Shaping a minibinder against a fungal glutaredoxin domain

The starting design was a 65-residue, three-helix minibinder that lay with its first two helices against a glutaredoxin domain-containing protein from leotiomyceta. All structures and binding effects described here were computed, and none was measured.

Target sequence: MTVPKNKDDAPKEKEQAPETDDHAEAKDELNAILKRAPIIVFSKSYCPFSAKAKSILLKKYSIVPEPYVVELDHHKLGRALQSVLGESTGRRTVPNVLVNGKSIGGGDDVSALDQEDQLASTLKNLGGKWIQEVTRKNQEE

Starting binder: QQEELHEDEPLSEEAYERLEEIVEERLSPAQQRRFHRAILRWVRRNGLIFTARTFRRVYRMVLAQ

A model of the two together, with the target as the first chain:
């Protein structure tokens, strides 16, 4: 009784048509999103870990160009985008913070880099010339 | 009477996502919206540290409705 590796698929919407078109559309959408900014935060609006990453990247730091946030729970292709991200970056969960298309992890990873005073250098190193500024806000404004 | 020690530790991001899969599998769309609104309110009021106990409490609260 040898069973193929993918025999326990969840019930798919067979009547809704194959998901291949959504997957291909999500790959195109991901490419478009990656062109919007050097730093992309894939997030869900209710997720506390996504909120942690956004707080650090959007409030604690001043970054130019500003990180672009994609709320997957509000995006029509959100589930497909999450699947494509798992394939392309190795990380399916949110938050997923990408710099020039490379994942640097989620909220705990961003927090650790910040606590080790390595976040700005990591962002600049991976973002290259596209990133114009990364500074921690010190309340001196 | 189980080992509750892990219930009070902050959830990892991966553990949270696995628990969200349970929400997707077991709750109706309306219940899911109520669950996520409750989670959002909790995070806004209590900060970003989130435990399995908190997740389960909100889940049970939604089911009781």
């Amino acid at each position: 009784m040898t069973v193929p590796k993918n025999k326990d698929d969840a019930p798919k919407e067979k009547e809704q048509a194959p998901e291949t078109d959504d997957h291909a559309e999500a790959k195109d959408e991901l490419n478009a999103i990656l062109k919007r900014a050097p730093i992309i935060v894939f997030s869900k609006s209710y997720c506390p870990f996504s909120a942690k990453a956004k707080s650090i990247l959007l409030k604690k730091y001043s970054i130019v160009p500003e990180p672009y946030v994609v709320e997957l729970d509000h995006h029509k292709l959100g589930r497909a985008l999450q699947s494509v991200l798992g394939e392309s970056t190795g990380r399916r969960t949110v938050p997923n913070v990408l710099v020039n298309g490379k994942s640097i992890g989620g909220g705990d990873d961003v927090s650790a880099l910040d606590q080790e005073d390595q976040l700005a250098s990591t962002l600049k190193n991976l973002g290259g010339k596209w990133i114009q500024e990364v500074t921690r806000k010190n309340q001196e404004e | 009477q189980q080992e509750e020690l892990h219930e009070d530790e902050p959830l990892s991001e991966e553990a949270y996502e696995r628990l969200e899969e349970i929400v997707e599998e077991r709750l109706s769309p309306a219940q899911q919206r109520r669950f996520h609104r409750a989670i959002l309110r909790w995070v806004r009021r209590n900060g970003l540290i989130f435990t399995a106990r908190t997740f389960r409490r909100v889940y049970r609260m939604v089911l009781a409705q």

The binder's first helix set Y16 against the target's C47, P48 and F49, while glutamates along that helix reached the target's K44, R79 and R91. From the second helix and the following loop, H36 met the target's Y46, V43 and F50 met its P48, and L48 met its K52. Each variant was made from the current lead, the best design up to that point, and compared with it.

1. The first variant paired L11W with V43Y. The binder's loop residue L11 had grazed the target's F49, and V43 had rested on its P48. In the model, the pair seemed inconsequential for binding, and the lead stayed. W11 still only skimmed F49, while Y43 reached the target's A51 as well as P48, so there was apparently room for larger rings but little reward.

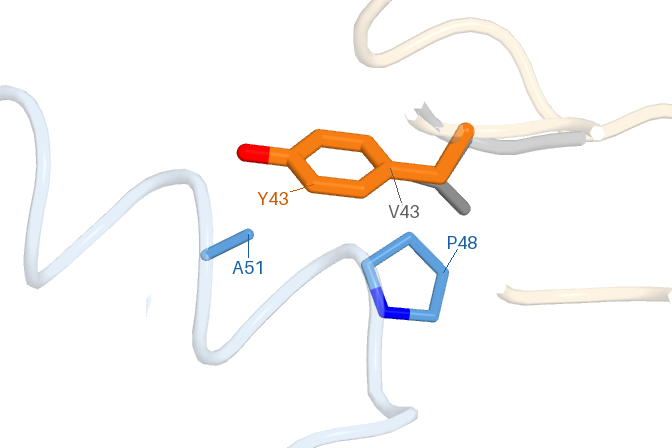
V43Y beside the target's P48 and A51, with the old side chain gray, the new one orange and the target's residues blue. Here and below, any dashes link polar atoms that lie close in one sampled model; only those that persist from model to model count as bonds in the text.

2. Next came L11F, E13K and E17M. Besides L11's light contact, E13 had formed a salt bridge with the target's R91 and hydrogen-bonded to its G107 and D108 backbone, while E17 had paired with its K44. This variant was predicted to be far less able to bind, and could not be placed reliably. Removing two acids that faced basic residues was a plausible cause, though no swap was isolated.

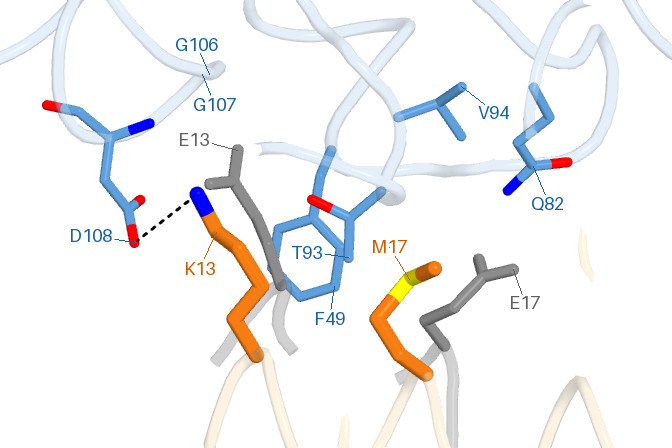
E13K and E17M with the target's F49, Q82, T93, V94 and G106 to D108.

3. Y16I, E24Q and V43W went in together. Y16 had covered the target's C47 to F49, E24 had paired with its R79, and V43 had met its P48. Against the current lead, predicted binding was much weaker, with no dependable binding arrangement. Losing the broad tyrosine ring may have mattered, but so may the lost charge or the added bulk.

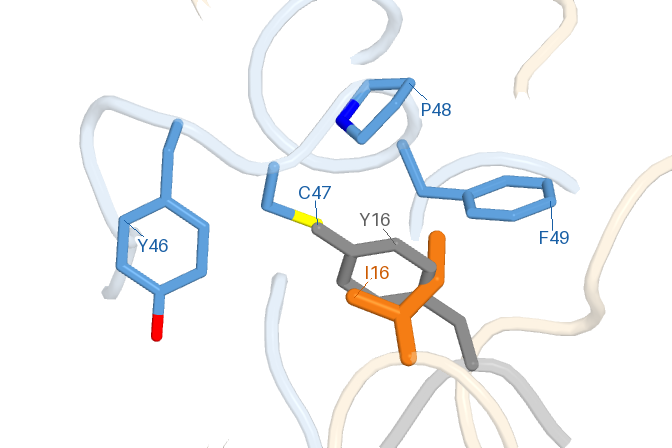
Y16I beside the target's Y46, C47, P48 and F49.

4. L11Q and E13L replaced the leucine near the target's F49 and the glutamate beside its R91, G107 and D108. In silico, the pair lowered affinity sharply, leaving the binder's placement uncertain. A leucine side chain cannot hydrogen-bond to the target's backbone, which made E13L a suspect, although L11Q could have contributed.

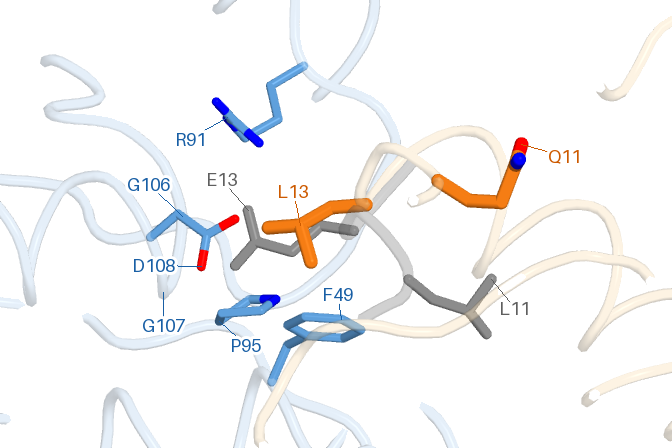
E13L and L11Q with the target's F49, R91, P95 and G106 to D108.

5. S12N changed a loop serine that had brushed the target's F49. The takeaway was that predicted binding held roughly steady, so the swap was not kept. N12 brushed F49 too, and the binder's L40 picked up the target's Y46. One small polar residue apparently served about as well as another here.

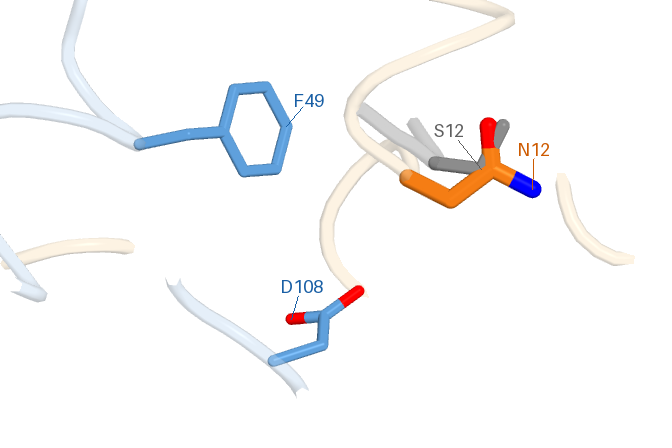
S12N near the target's F49 and D108.

6. This variant combined I49G and F50I, in the loop after the second helix, with A64S in the third helix. Of these binder residues, only F50 had a steady contact, with the target's P48. Taken together, the swaps appeared to favor binding in the model, and all three entered the current lead. None of the new residues touched the target consistently, so the contacts did not explain the gain. The glycine may have let the loop settle differently.

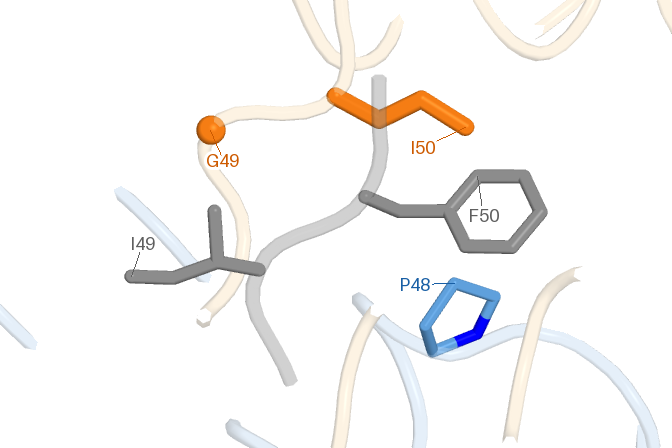
F50I and I49G with the target's P48.

7. N46Q lengthened a side chain in the binder's second helix that had no lasting target contact. The swap seemed unfavorable to predicted binding and was dropped. Q46 made no contact either, but the binder's E24 lost a hydrogen bond that it had made to the target's Y46 in the lead, suggesting an indirect shift in fit.

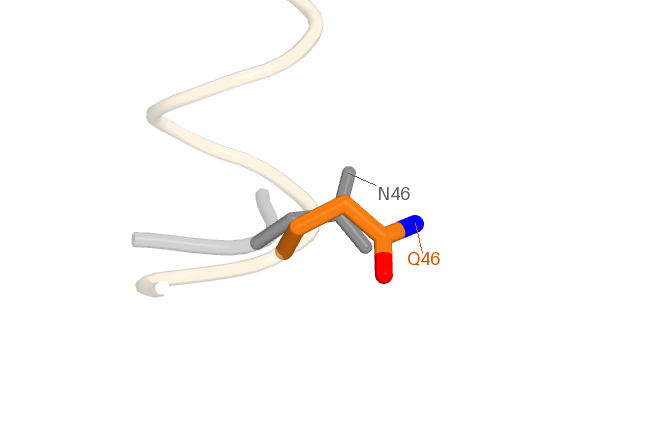
N46Q, with the old binder laid onto the new pose and no target residue close enough to draw.

8. S12W put a large ring in place of the serine at the fringe of the target's F49. It was predicted to leave the binder less able to bind. W12 gained no more than the same glancing contact. Since asparagine had been tolerated, this position just before the first helix may prefer something small and polar.

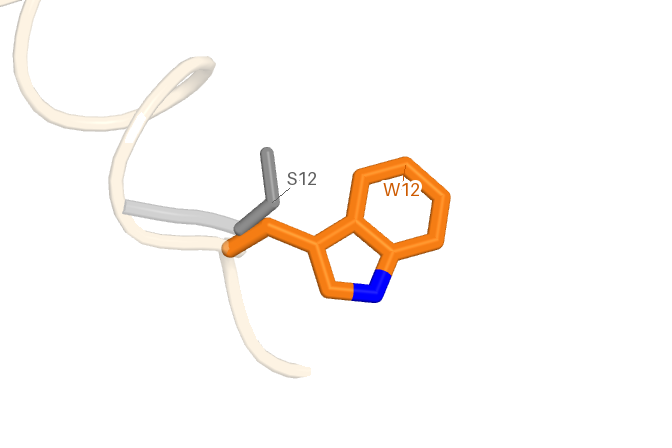
S12W, with no target residue close enough to draw.

9. E20P altered a first-helix glutamate that lightly touched the target's Y46 in the lead. Compared with that lead, computed binding was far weaker, and no trustworthy complex emerged. Proline lacks the backbone hydrogen a helix needs, so it probably distorted the helix carrying E13, Y16 and E17.

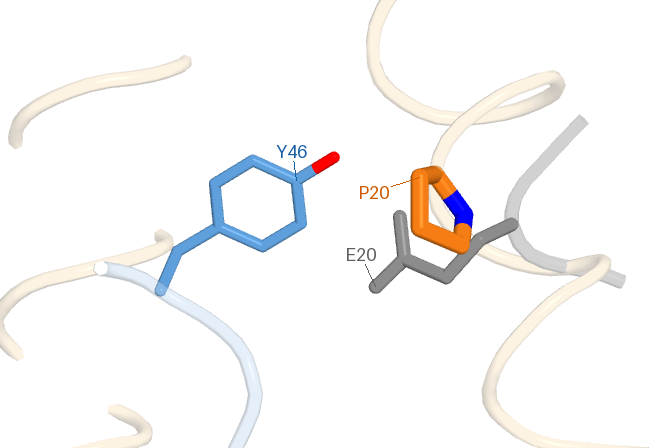
E20P beside the target's Y46.

10. E13L, Y16T and L40W were combined. E13 had held the target's R91 and the backbone of G107 and D108, Y16 had lain over its P48 and F49, and L40 had skimmed its Y46. In silico, affinity fell steeply, and the binder found no clear position. Two well-connected residues had gone at once, so the loss could not be assigned to any one swap.

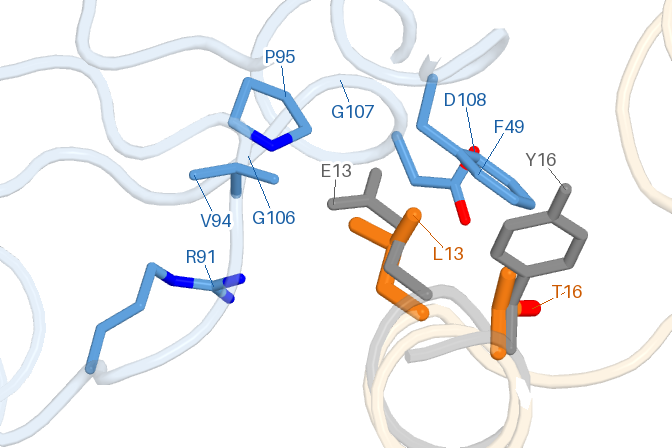
E13L and Y16T, with the variant laid onto the earlier design's pose, near the target's F49, R91, V94, P95 and G106 to D108.

11. Y16E changed only the tyrosine covering the target's P48 and F49. Here the takeaway was that predicted binding deteriorated greatly, with no reliable fit remaining. A charged side chain is a poor partner for those nonpolar rings. Isoleucine and threonine had also appeared here in variants that fared badly, consistent with a need for a broad aromatic face.

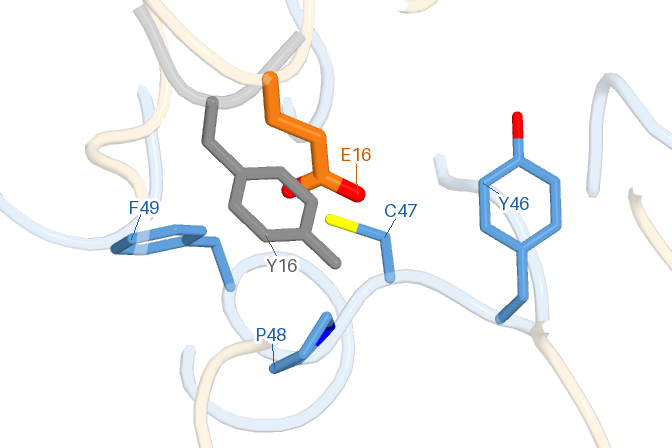
Y16E beside the target's Y46, C47, P48 and F49.

12. A38M enlarged a second-helix residue with no regular target contact. Taken on its own, it appeared neutral for computed binding and was not adopted. M38 also stayed clear of the target, so its extra nonpolar surface presumably had nothing there to cover.

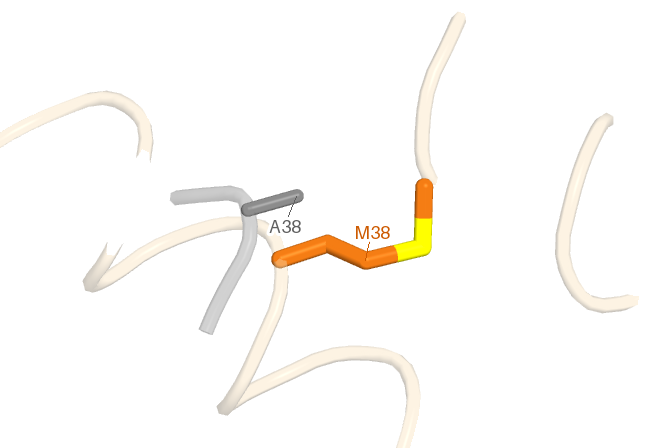
A38M, with no target residue close enough to draw.

13. E13Y replaced the glutamate tucked among the target's F49, P95 and G106 to D108 and paired with its R91. This seemed highly unfavorable to predicted binding, and the binder's position became doubtful. The ring was probably too bulky for this niche and unable to reproduce the hydrogen bonds to the backbone.

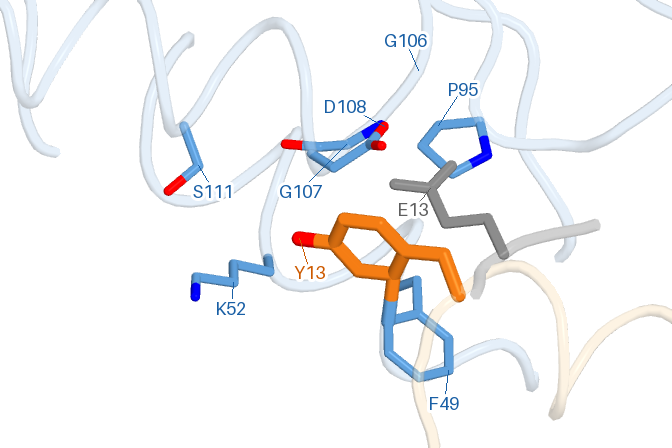
E13Y with the target's F49, K52, P95, G106 to D108 and S111.

14. H6N and E20M came as a pair. H6, in the binder's opening loop, had no steady contact, and E20 had just reached the target's Y46. The variant was predicted to be better able to bind and became the current lead. N6 remained off the interface, and M20 touched Y46 only lightly. Methionine suits both a helix and an aromatic neighbor, but the contacts could not show which swap helped.

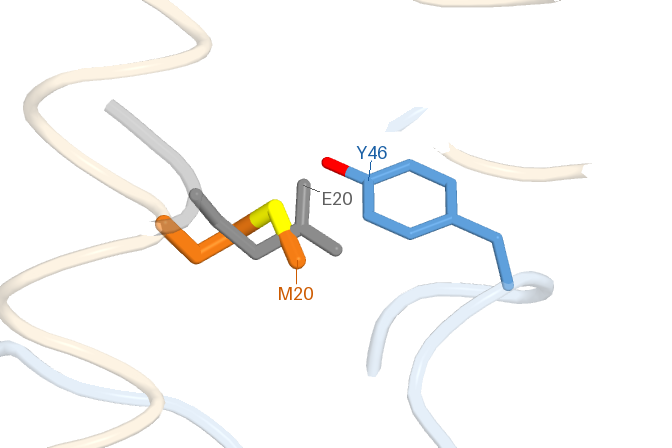
E20M beside the target's Y46.

15. I39L exchanged one isomer for another at a second-helix position with no consistent target contact. Against the current lead, modelled binding was much weaker. L39 also stayed off the target, yet the binder's E13 lost contact with the target's P95, and E17 with its V94. The altered branching may have changed how the binder's helices sat together.

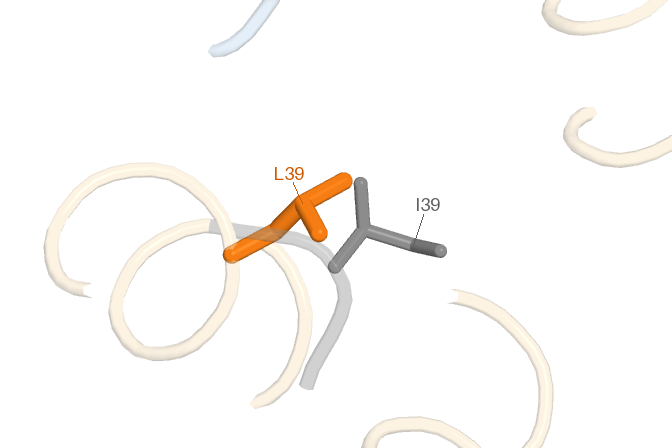
I39L, with no target residue close enough to draw.

16. E13N shortened and neutralized the glutamate that bonded to the target's R91 and backbone while lying close to its acidic D108. In silico, the swap raised affinity, and it joined the current lead. N13 stayed against F49, hydrogen-bonded to the backbone of V94 and G107, and bonded to D108 through its own backbone. The binder's E14 took over the R91 salt bridge and hydrogen-bonded to the target's T93, although E17 lost the target's V94 and E21 lost a salt bridge to its R92. Unlike lysine, leucine or tyrosine, a compact amide could apparently satisfy the backbone here, and it also removed the likely repulsion from D108.

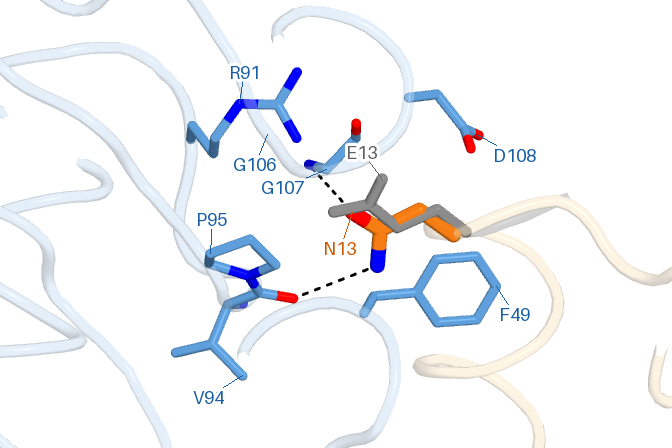
E13N with the target's F49, R91, V94, P95 and G106 to D108.

17. L27F, I39L and W42Y were tried together. The binder's L27 and W42 had no steady target contacts, and I39 by now grazed the target's P48. The takeaway was a large deterioration in predicted binding. None of the replacements engaged the target, and the binder's L40 lost its hold on P48. I39L had already been costly alone, though the other swaps may also have disturbed the fold.

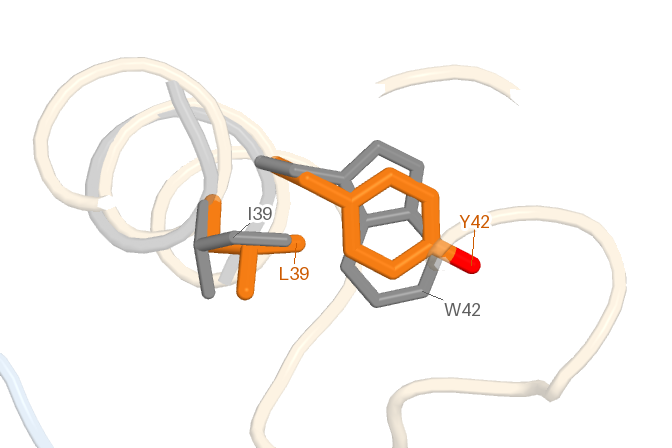
I39L and W42Y, with the old binder laid onto the new pose and no target residue close enough to draw.

18. E14L and L48F replaced the glutamate bonded to the target's R91 and T93 and the loop leucine resting on its P48, F49 and K52. Together they appeared to disfavor binding in the model. L14 lost the target, and F48 shifted toward the target's A51, K52 and S55. The binder's I39 and I50 gained contact with P48, but L40 and V43 lost it, and E24 lost its hydrogen bond to the target's Y46. Either the missing salt bridge or the rearranged packing could have been responsible.

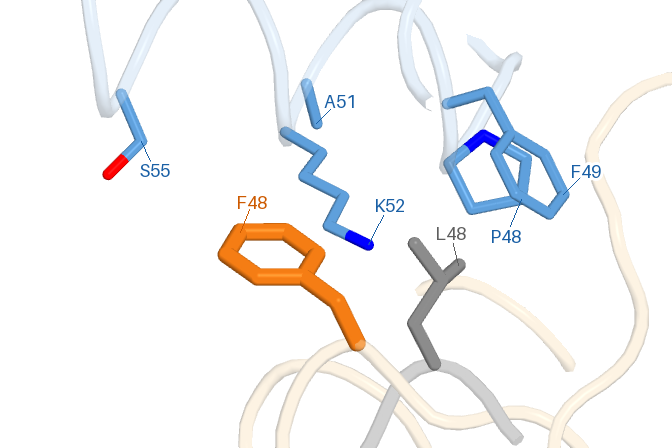
L48F with the target's P48, F49, A51, K52 and S55.

19. I39L was tried alone in the lead that carried N13, where I39 lightly touched the target's P48. The swap seemed unfavorable to predicted binding, though less severely than before, and was not kept. L39 lost that slight contact. Because leucine had also hurt when there was no such contact to lose, isoleucine's shape probably mattered within the binder itself.

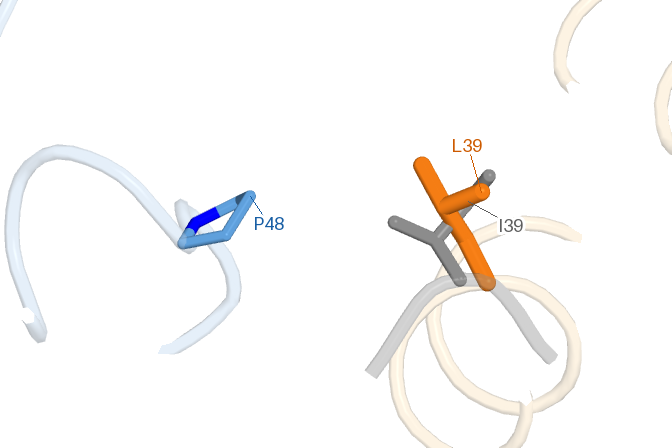
I39L near the target's P48.

The best design overall was variant 16, carrying H6N, E13N, E20M, I49G, F50I and A64S. It was predicted to bind far better than the starting design, with a confidently modelled interface.

Final binder: QQEELNEDEPLSNEAYERLMEIVEERLSPAQQRRFHRAILRWVRRNGLGITARTFRRVYRMVLSQ

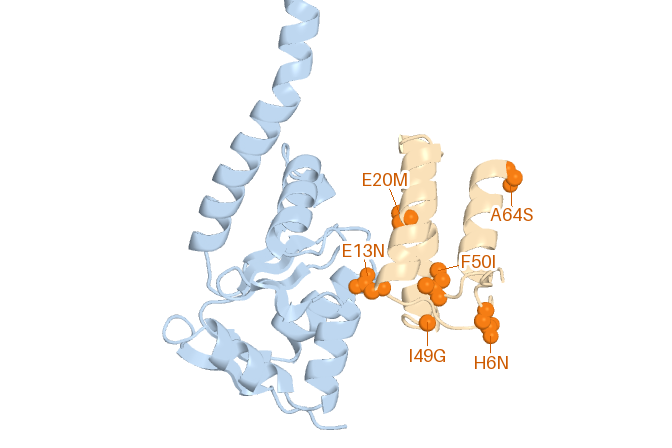
The whole final complex, with the target pale blue, the binder pale orange and the side chains that differ from the start as orange spheres.

So what did this target want? The predictions favored nonpolar cover over its P48 and F49, supplied by an aromatic Y16 with support from the binder's L40, V43 and L48. At binder position 13, they favored a compact, neutral side chain able to hydrogen-bond to the target's V94 and G107 backbone. Next door, the acidic E14 paired with the target's R91, and both E14 and E17 rested on its T93. The binder's M20, H36 and L40 lay against the target's Y46, while E24 hydrogen-bonded to that tyrosine and paired with the target's K44. Several of these roles rested on modelled contacts without a single-swap test.

The predictions argued against tyrosine at binder position 13, and less directly against leucine or lysine there. They also disfavored an acid at 16, proline at 20 and tryptophan at 12. Finally, they favored keeping the binder's I39 and N46, where even conservative swaps with little or no target contact weakened computed binding.